# Mutating a minibinder against a DUF892 family protein

The target was a DUF892 family protein from Pseudomonadota.

Target sequence: MSAPDSLKEVYLDELKDLWSANDQMTKAIRTLSPKIHDKKLKELFDGATGGIETHTATIKGLIEASGGEVEPEHCKGMEGLVREALKHGTKEAPEDEELLDLVLIAQFQRMSHYGVTGFGTAAAYASALGLKDDAKQLKAIVADIYRGDEVSSKQGERLARLAAKHEAADA

Starting binder: MTEIERLEAKAKAAAEADDVLGMYPVMHELNQAIIDQLDLSEEEKERMTASNERFKALADAVIQQ

All structures were modeled, and every effect on binding is a computed estimate that has not been tested by experiment.

## Design 1: M27W and V62K

With M27W in helix 2 and V62K in helix 3, this design is expected to be a much weaker binder than the starting sequence, which remained the reference. M27 had rested against target Y114, and V62 against target R110. The mutant could not be placed reliably, so there were no new contacts to inspect. Tryptophan may have been too bulky, or lysine may have been repelled by R110.

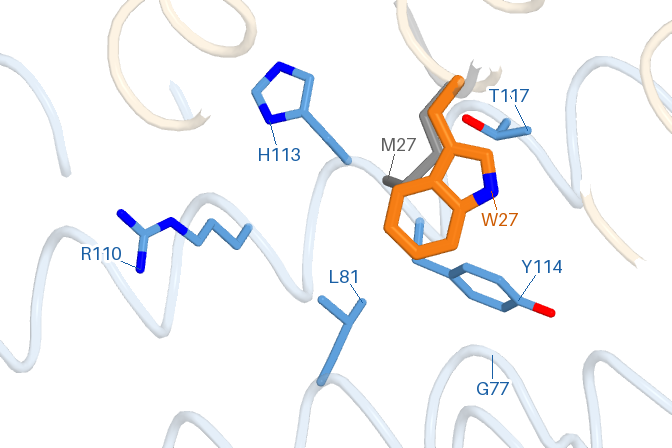
M27W near target L81, H113, Y114 and T117, with the old side chain in gray, the new one in orange and target residues in blue. These views use one predicted model apiece and draw its polar contacts as dashes; the text goes by what most predictions agree on, which may be fewer bonds.

## Design 2: E8R and M48R

E8R in helix 1 and M48R in helix 3 are together expected to enhance affinity greatly. E8 had held a negative charge close to target E14. R8 instead formed salt bridges with target E14 and D17 and lay against T121. At position 48, arginine kept the contact with target Y146 but lost V142. Turning repulsion into attraction at position 8 seemed the likelier explanation, although neither mutation was tested alone. This design became the reference.

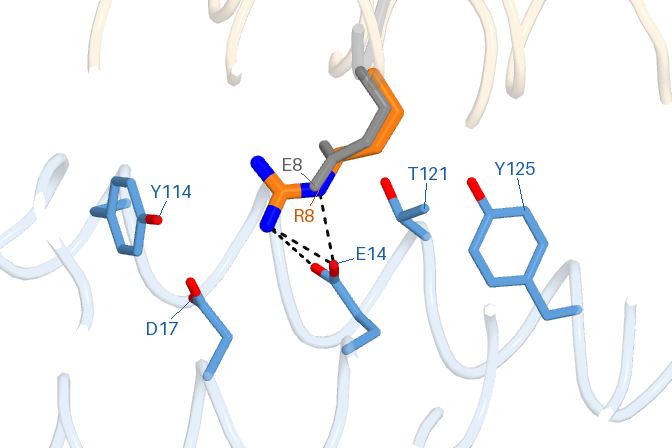
E8R with target E14, D17 and T121.

## Design 3: K12R and V20Y

Adding K12R in helix 1 and V20Y in helix 2 is expected to hurt binding. Locally, both looked favorable. R12 made salt bridges with target E14 and D17, which K12 had only grazed. Y20 kept valine's contact with target G80 and added hydrogen bonds to R83 and the K76 backbone. However, binder M23, Y24 and M27 lost their packing against target Y114, R110 and H113, respectively, so accommodating the tyrosine may have displaced helix 2. Neither mutation was kept.

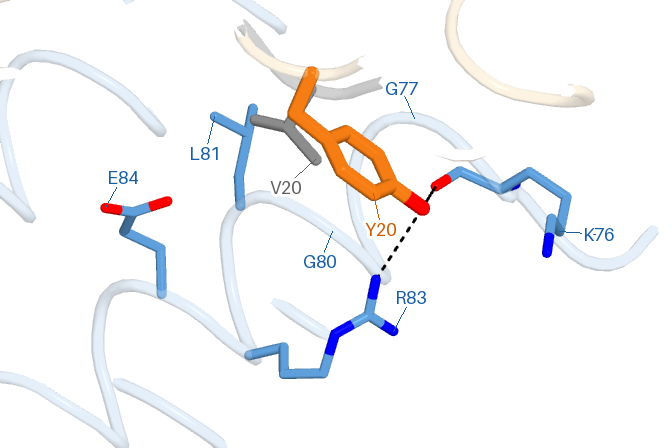
V20Y beside target K76, G80 and R83.

## Design 4: I4K and R54E

The next pair, I4K in helix 1 and R54E in helix 3, is expected to reduce affinity sharply. R54 had formed a salt bridge with target D149 and a hydrogen bond with S153. Glutamate preserved the hydrogen bond but put one carboxylate beside another, a plausible source of the penalty. K4 settled against target A124, which isoleucine had scarcely reached, though a charge beside that nonpolar residue may also have been costly. The reference was unchanged.

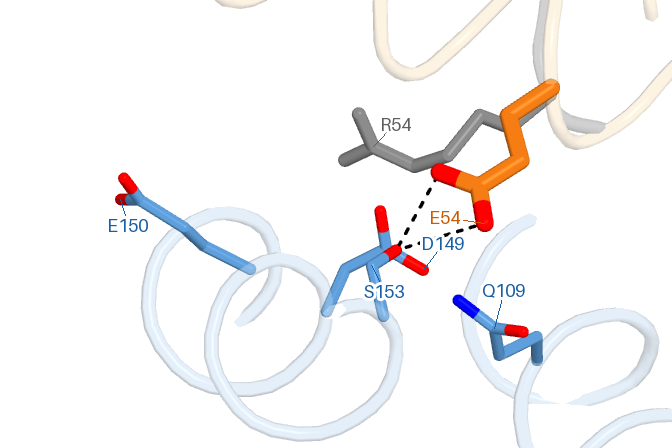
R54E with target D149, E150 and S153.

## Design 5: D18K and R48M

Combining D18K in the first loop with the reversion R48M is expected to give a much weaker binder. D18 had been paired with target R83, and lysine lost that salt bridge, making only marginal contact with the like-charged arginine. Binder residue 48 leaned on target Y146 with either side chain. The broken ion pair was therefore the more likely cause, and both mutations were dropped.

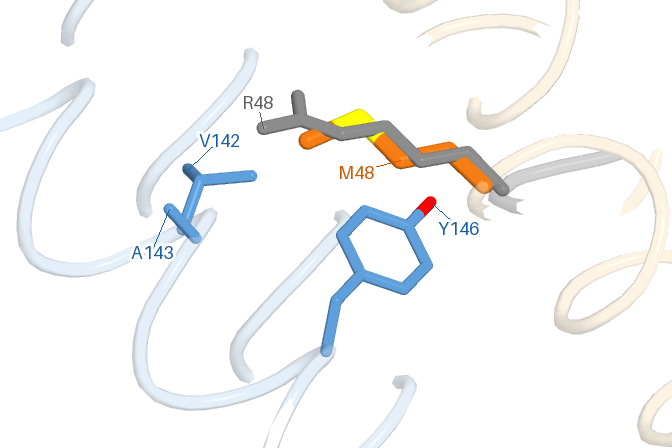
R48M near target V142, A143 and Y146.

## Design 6: E5M and I35Y

E5M in helix 1 and I35Y in helix 2 are expected to hurt binding severely. Both turned glancing contacts into closer ones: M5 packed against target L7 and Y125, and Y35 hydrogen-bonded to target Y146. Elsewhere, hydrogen bonds involving backbone atoms disappeared between binder N31 and target T117 and between binder S51 and target H113. The new contacts may have come at the expense of the central fit. Design 2 remained the reference.

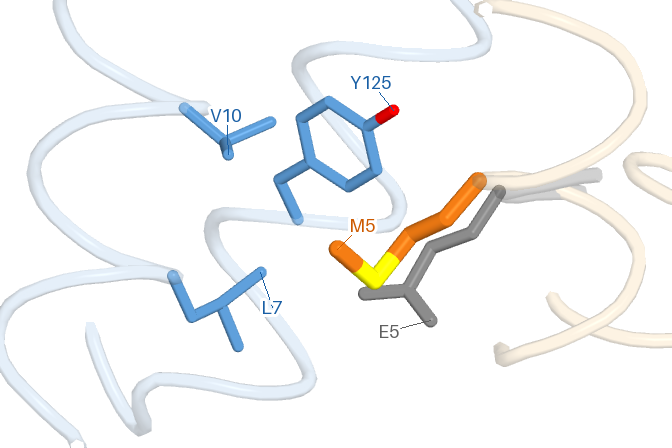
E5M with target L7, V10 and Y125.

## Design 7: N52S and V62Q

Two mutations in helix 3, N52S and V62Q, are expected to leave affinity about the same. Binder residue 52 only brushed target H113 before and after. Q62 retained valine's packing against target R110, and its neutral amide added hydrogen bonds to E84 and R110. Such bonds may gain little when they replace bonds to water. The pair was not carried forward.

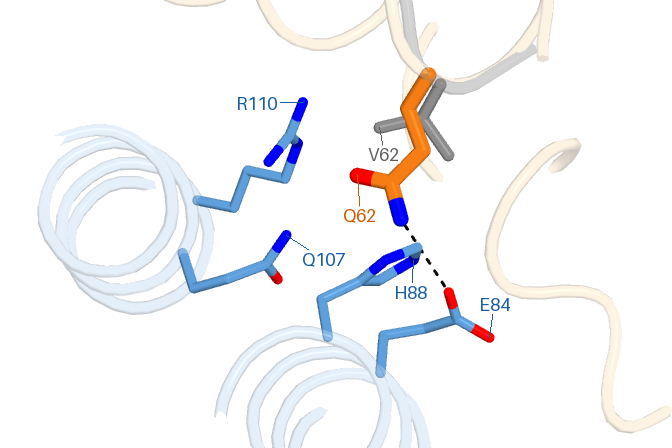
V62Q beside target E84 and R110.

## Design 8: L58E and A59T

Carrying L58E and A59T, neighbors in helix 3, this design is expected to be a stronger binder. L58 had packed against target A106 and Q109, whereas E58 formed a salt bridge with target R110. Binder residue 59 stayed at the edge of contact with R110. Farther away, binder N31 gained packing against target V116, and binder L38 against target K139. The ion pair may have contributed, but so may these wider adjustments. Both mutations entered the reference.

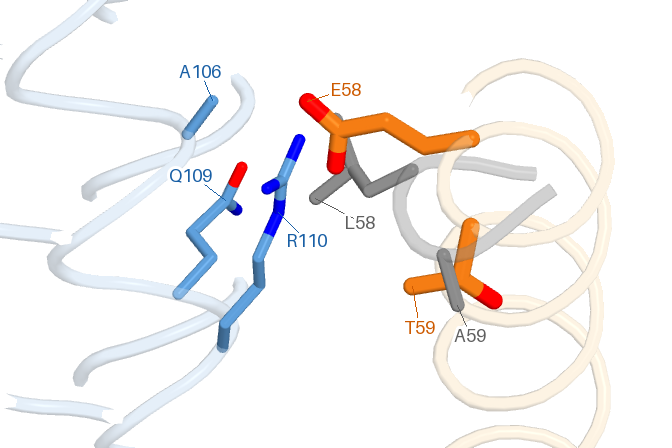
L58E and A59T with target A106, Q109 and R110.

## Design 9: R8E and L30F

The reversion R8E, made with L30F in helix 2, is expected to reduce affinity. E8 gave up the salt bridges to target E14 and D17 and again placed its negative charge near E14, although it gained a hydrogen bond to Y125. The larger F30 extended leucine's contact with target T117 to include T121. The lost charge pairing offered one explanation, but a cost from the phenylalanine could not be excluded. Design 8 stayed as the reference.

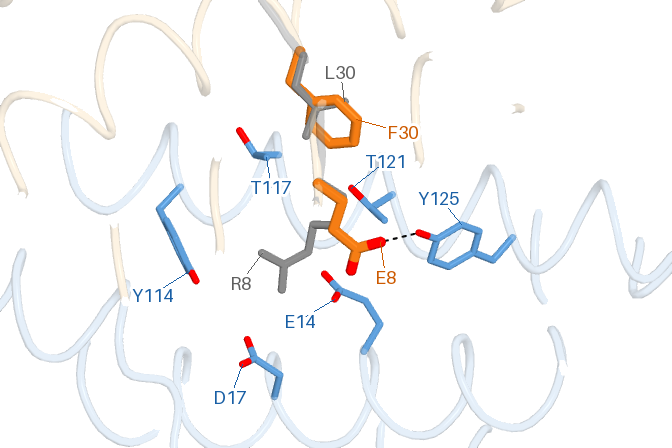
R8E and L30F among target E14, D17, T117, T121 and Y125.

## Design 10: L40F and R48M

L40F in the second loop, together with R48M, is expected to help binding. L40 had made no consistent contact, whereas the phenylalanine ring reached target K139 and V142. M48 kept arginine's contact with target Y146 and added A143. Together they probably covered this largely nonpolar patch more fully. R48M had also appeared in design 5, so the opposite outcomes suggested that its partner mutations mattered more. This design became the reference.

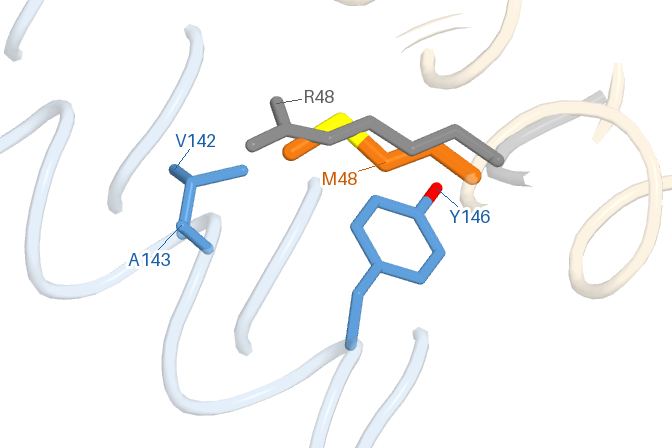
R48M with target V142, A143 and Y146.

## Design 11: R8H and D39Q

Little change in affinity is expected from R8H with the loop mutation D39Q. Histidine replaced arginine's salt bridges with hydrogen bonds to target E14 and Y125 and still lay against T121, which perhaps compensated. Binder residue 39 bonded to target K139 through its backbone, an interaction that survived the change of side chain. Neither mutation was retained.

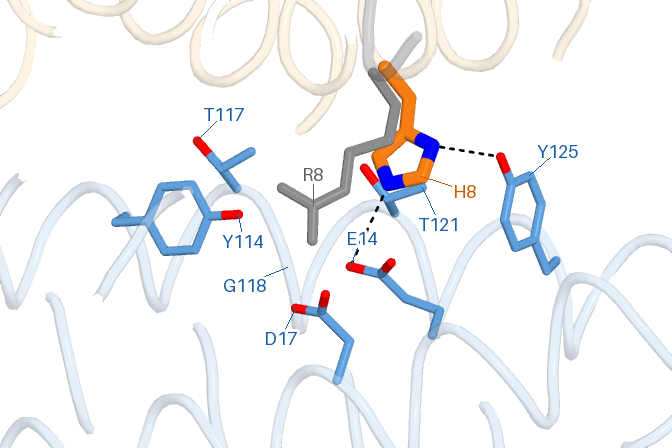
R8H near target E14, D17, T121 and Y125.

## Design 12: F40W and R54D

The design with F40W and R54D is expected to bind about as well as the reference, which was kept. W40 covered target K139 and V142 as phenylalanine had. D54 lost the hydrogen bond to target S153 and made no lasting contact. Unlike the glutamate in design 4, the shorter aspartate may have stayed clear of target D149. In this reference, R54 also had no salt bridge to lose.

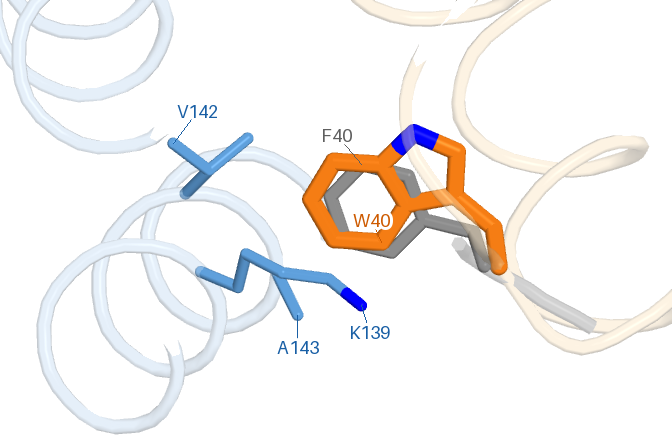
F40W beside target K139, V142 and A143.

## Design 13: R8E and M48Y

Pairing R8E with M48Y is expected to make little difference to binding. E8 again exchanged salt bridges for a like-charge approach to target E14, while Y48 kept methionine's contacts with target A143 and Y146. A salt bridge gained between binder R47 and target E150 may have offset the loss, but the contacts did not clearly explain the result. The advantage of R8 apparently depended on context. The reference stood.

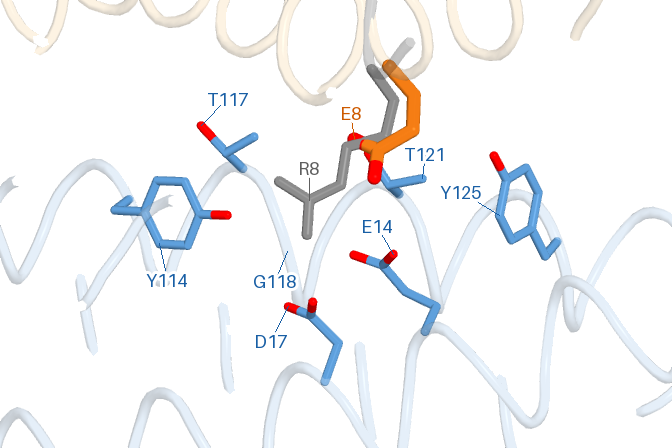
R8E with target E14, D17 and T121.

## Design 14: M48G and F55V

M48G and F55V, both shrinking side chains in helix 3, are expected to leave binding roughly unchanged. G48 lost target A143 and hardly reached Y146, and V55 kept target H113 but lost R110. Meanwhile, binder E44 and R47 picked up packing against target A143 and Y146, respectively, possibly standing in for the methionine. These mutations were not adopted.

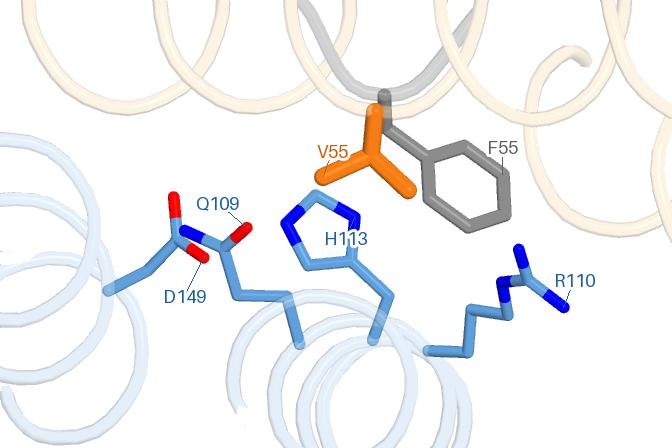
F55V near target R110 and H113.

## Design 15: K12R and E58R

K12R and E58R together are expected neither to help nor to hurt appreciably. R12 kept lysine's salt bridge to target E14 and added one to D17. R58 hydrogen-bonded to target Q109, whereas E58 no longer had a persistent partner in the reference. Tolerance of this charge reversal argued against an essential role for the ion pair seen in design 8. The reference did not change.

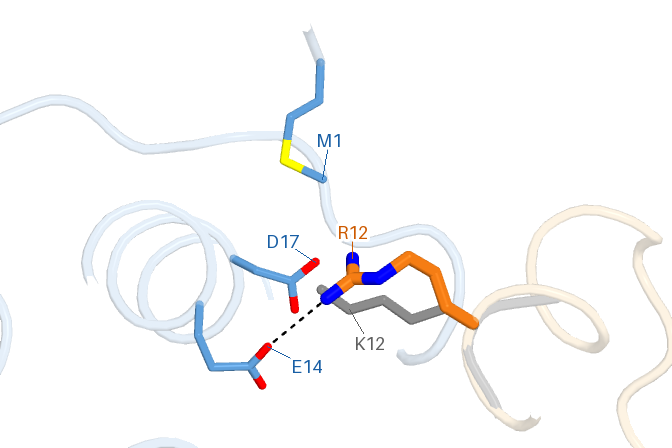
K12R with target E14 and D17.

## Design 16: E5V and L38F

With E5V in helix 1 and L38F in the second loop, affinity is expected to stay about level. V5 rested on target Y125 as glutamate had, and F38 broadened leucine's contact with target A124 to include A123 and K139. Binder R8 lost its packing against target E14, so gains and losses may have canceled. Neither mutation was kept.

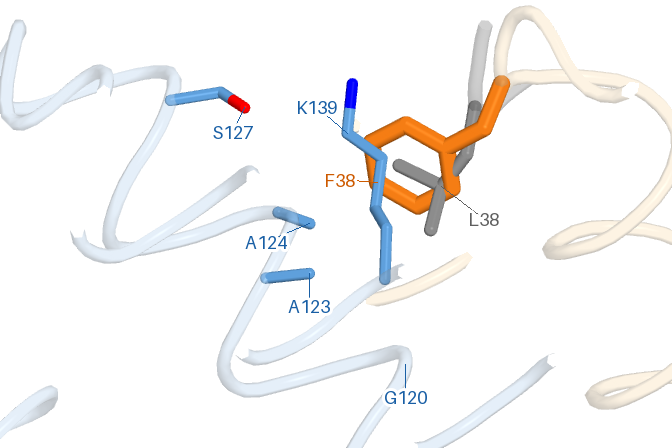
L38F beside target A123, A124 and K139.

## The final design and what the target favors

The best overall was design 10, which is expected to be a much stronger binder than the start. It carried E8R, L40F, L58E and A59T, with position 48 back at methionine.

Final binder: MTEIERLRAKAKAAAEADDVLGMYPVMHELNQAIIDQLDFSEEEKERMTASNERFKAETDAVIQQ

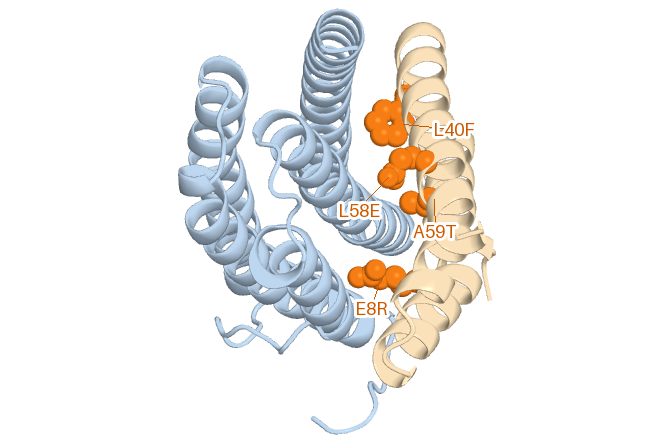
The final complex, with the target in pale blue, the binder in pale orange and side chains that differ from the start as orange spheres.

The predictions favored a largely hydrophobic center on binder helix 2. There V20, M23, Y24, M27, L30 and I34 covered the target surface around G80, L81, Y114 and T117, while binder N31 hydrogen-bonded to the target backbone. Every design that introduced a large aromatic into this helix, at position 20, 27, 30 or 35, is expected to bind more weakly, though each carried a second mutation.

Around that center, the models generally favored complementary charges: binder R8 and K12 facing the acidic patch at target E14 and D17, and binder D18 facing target R83. A hydrogen-bonding histidine was also tolerated at position 8. Lysine at 18 and glutamate at 54 looked best avoided, as did glutamate at 8, though less consistently.

For the target patch from K139 to Y146, the predictions favored nonpolar cover, with an aromatic ring at binder position 40. Binder positions 48 and 58 accepted very different side chains. Because mutations always came in pairs, these preferences remain inferences, and extra contacts at a mutated site were no guarantee of higher predicted affinity, especially when the center lost packing or hydrogen bonds.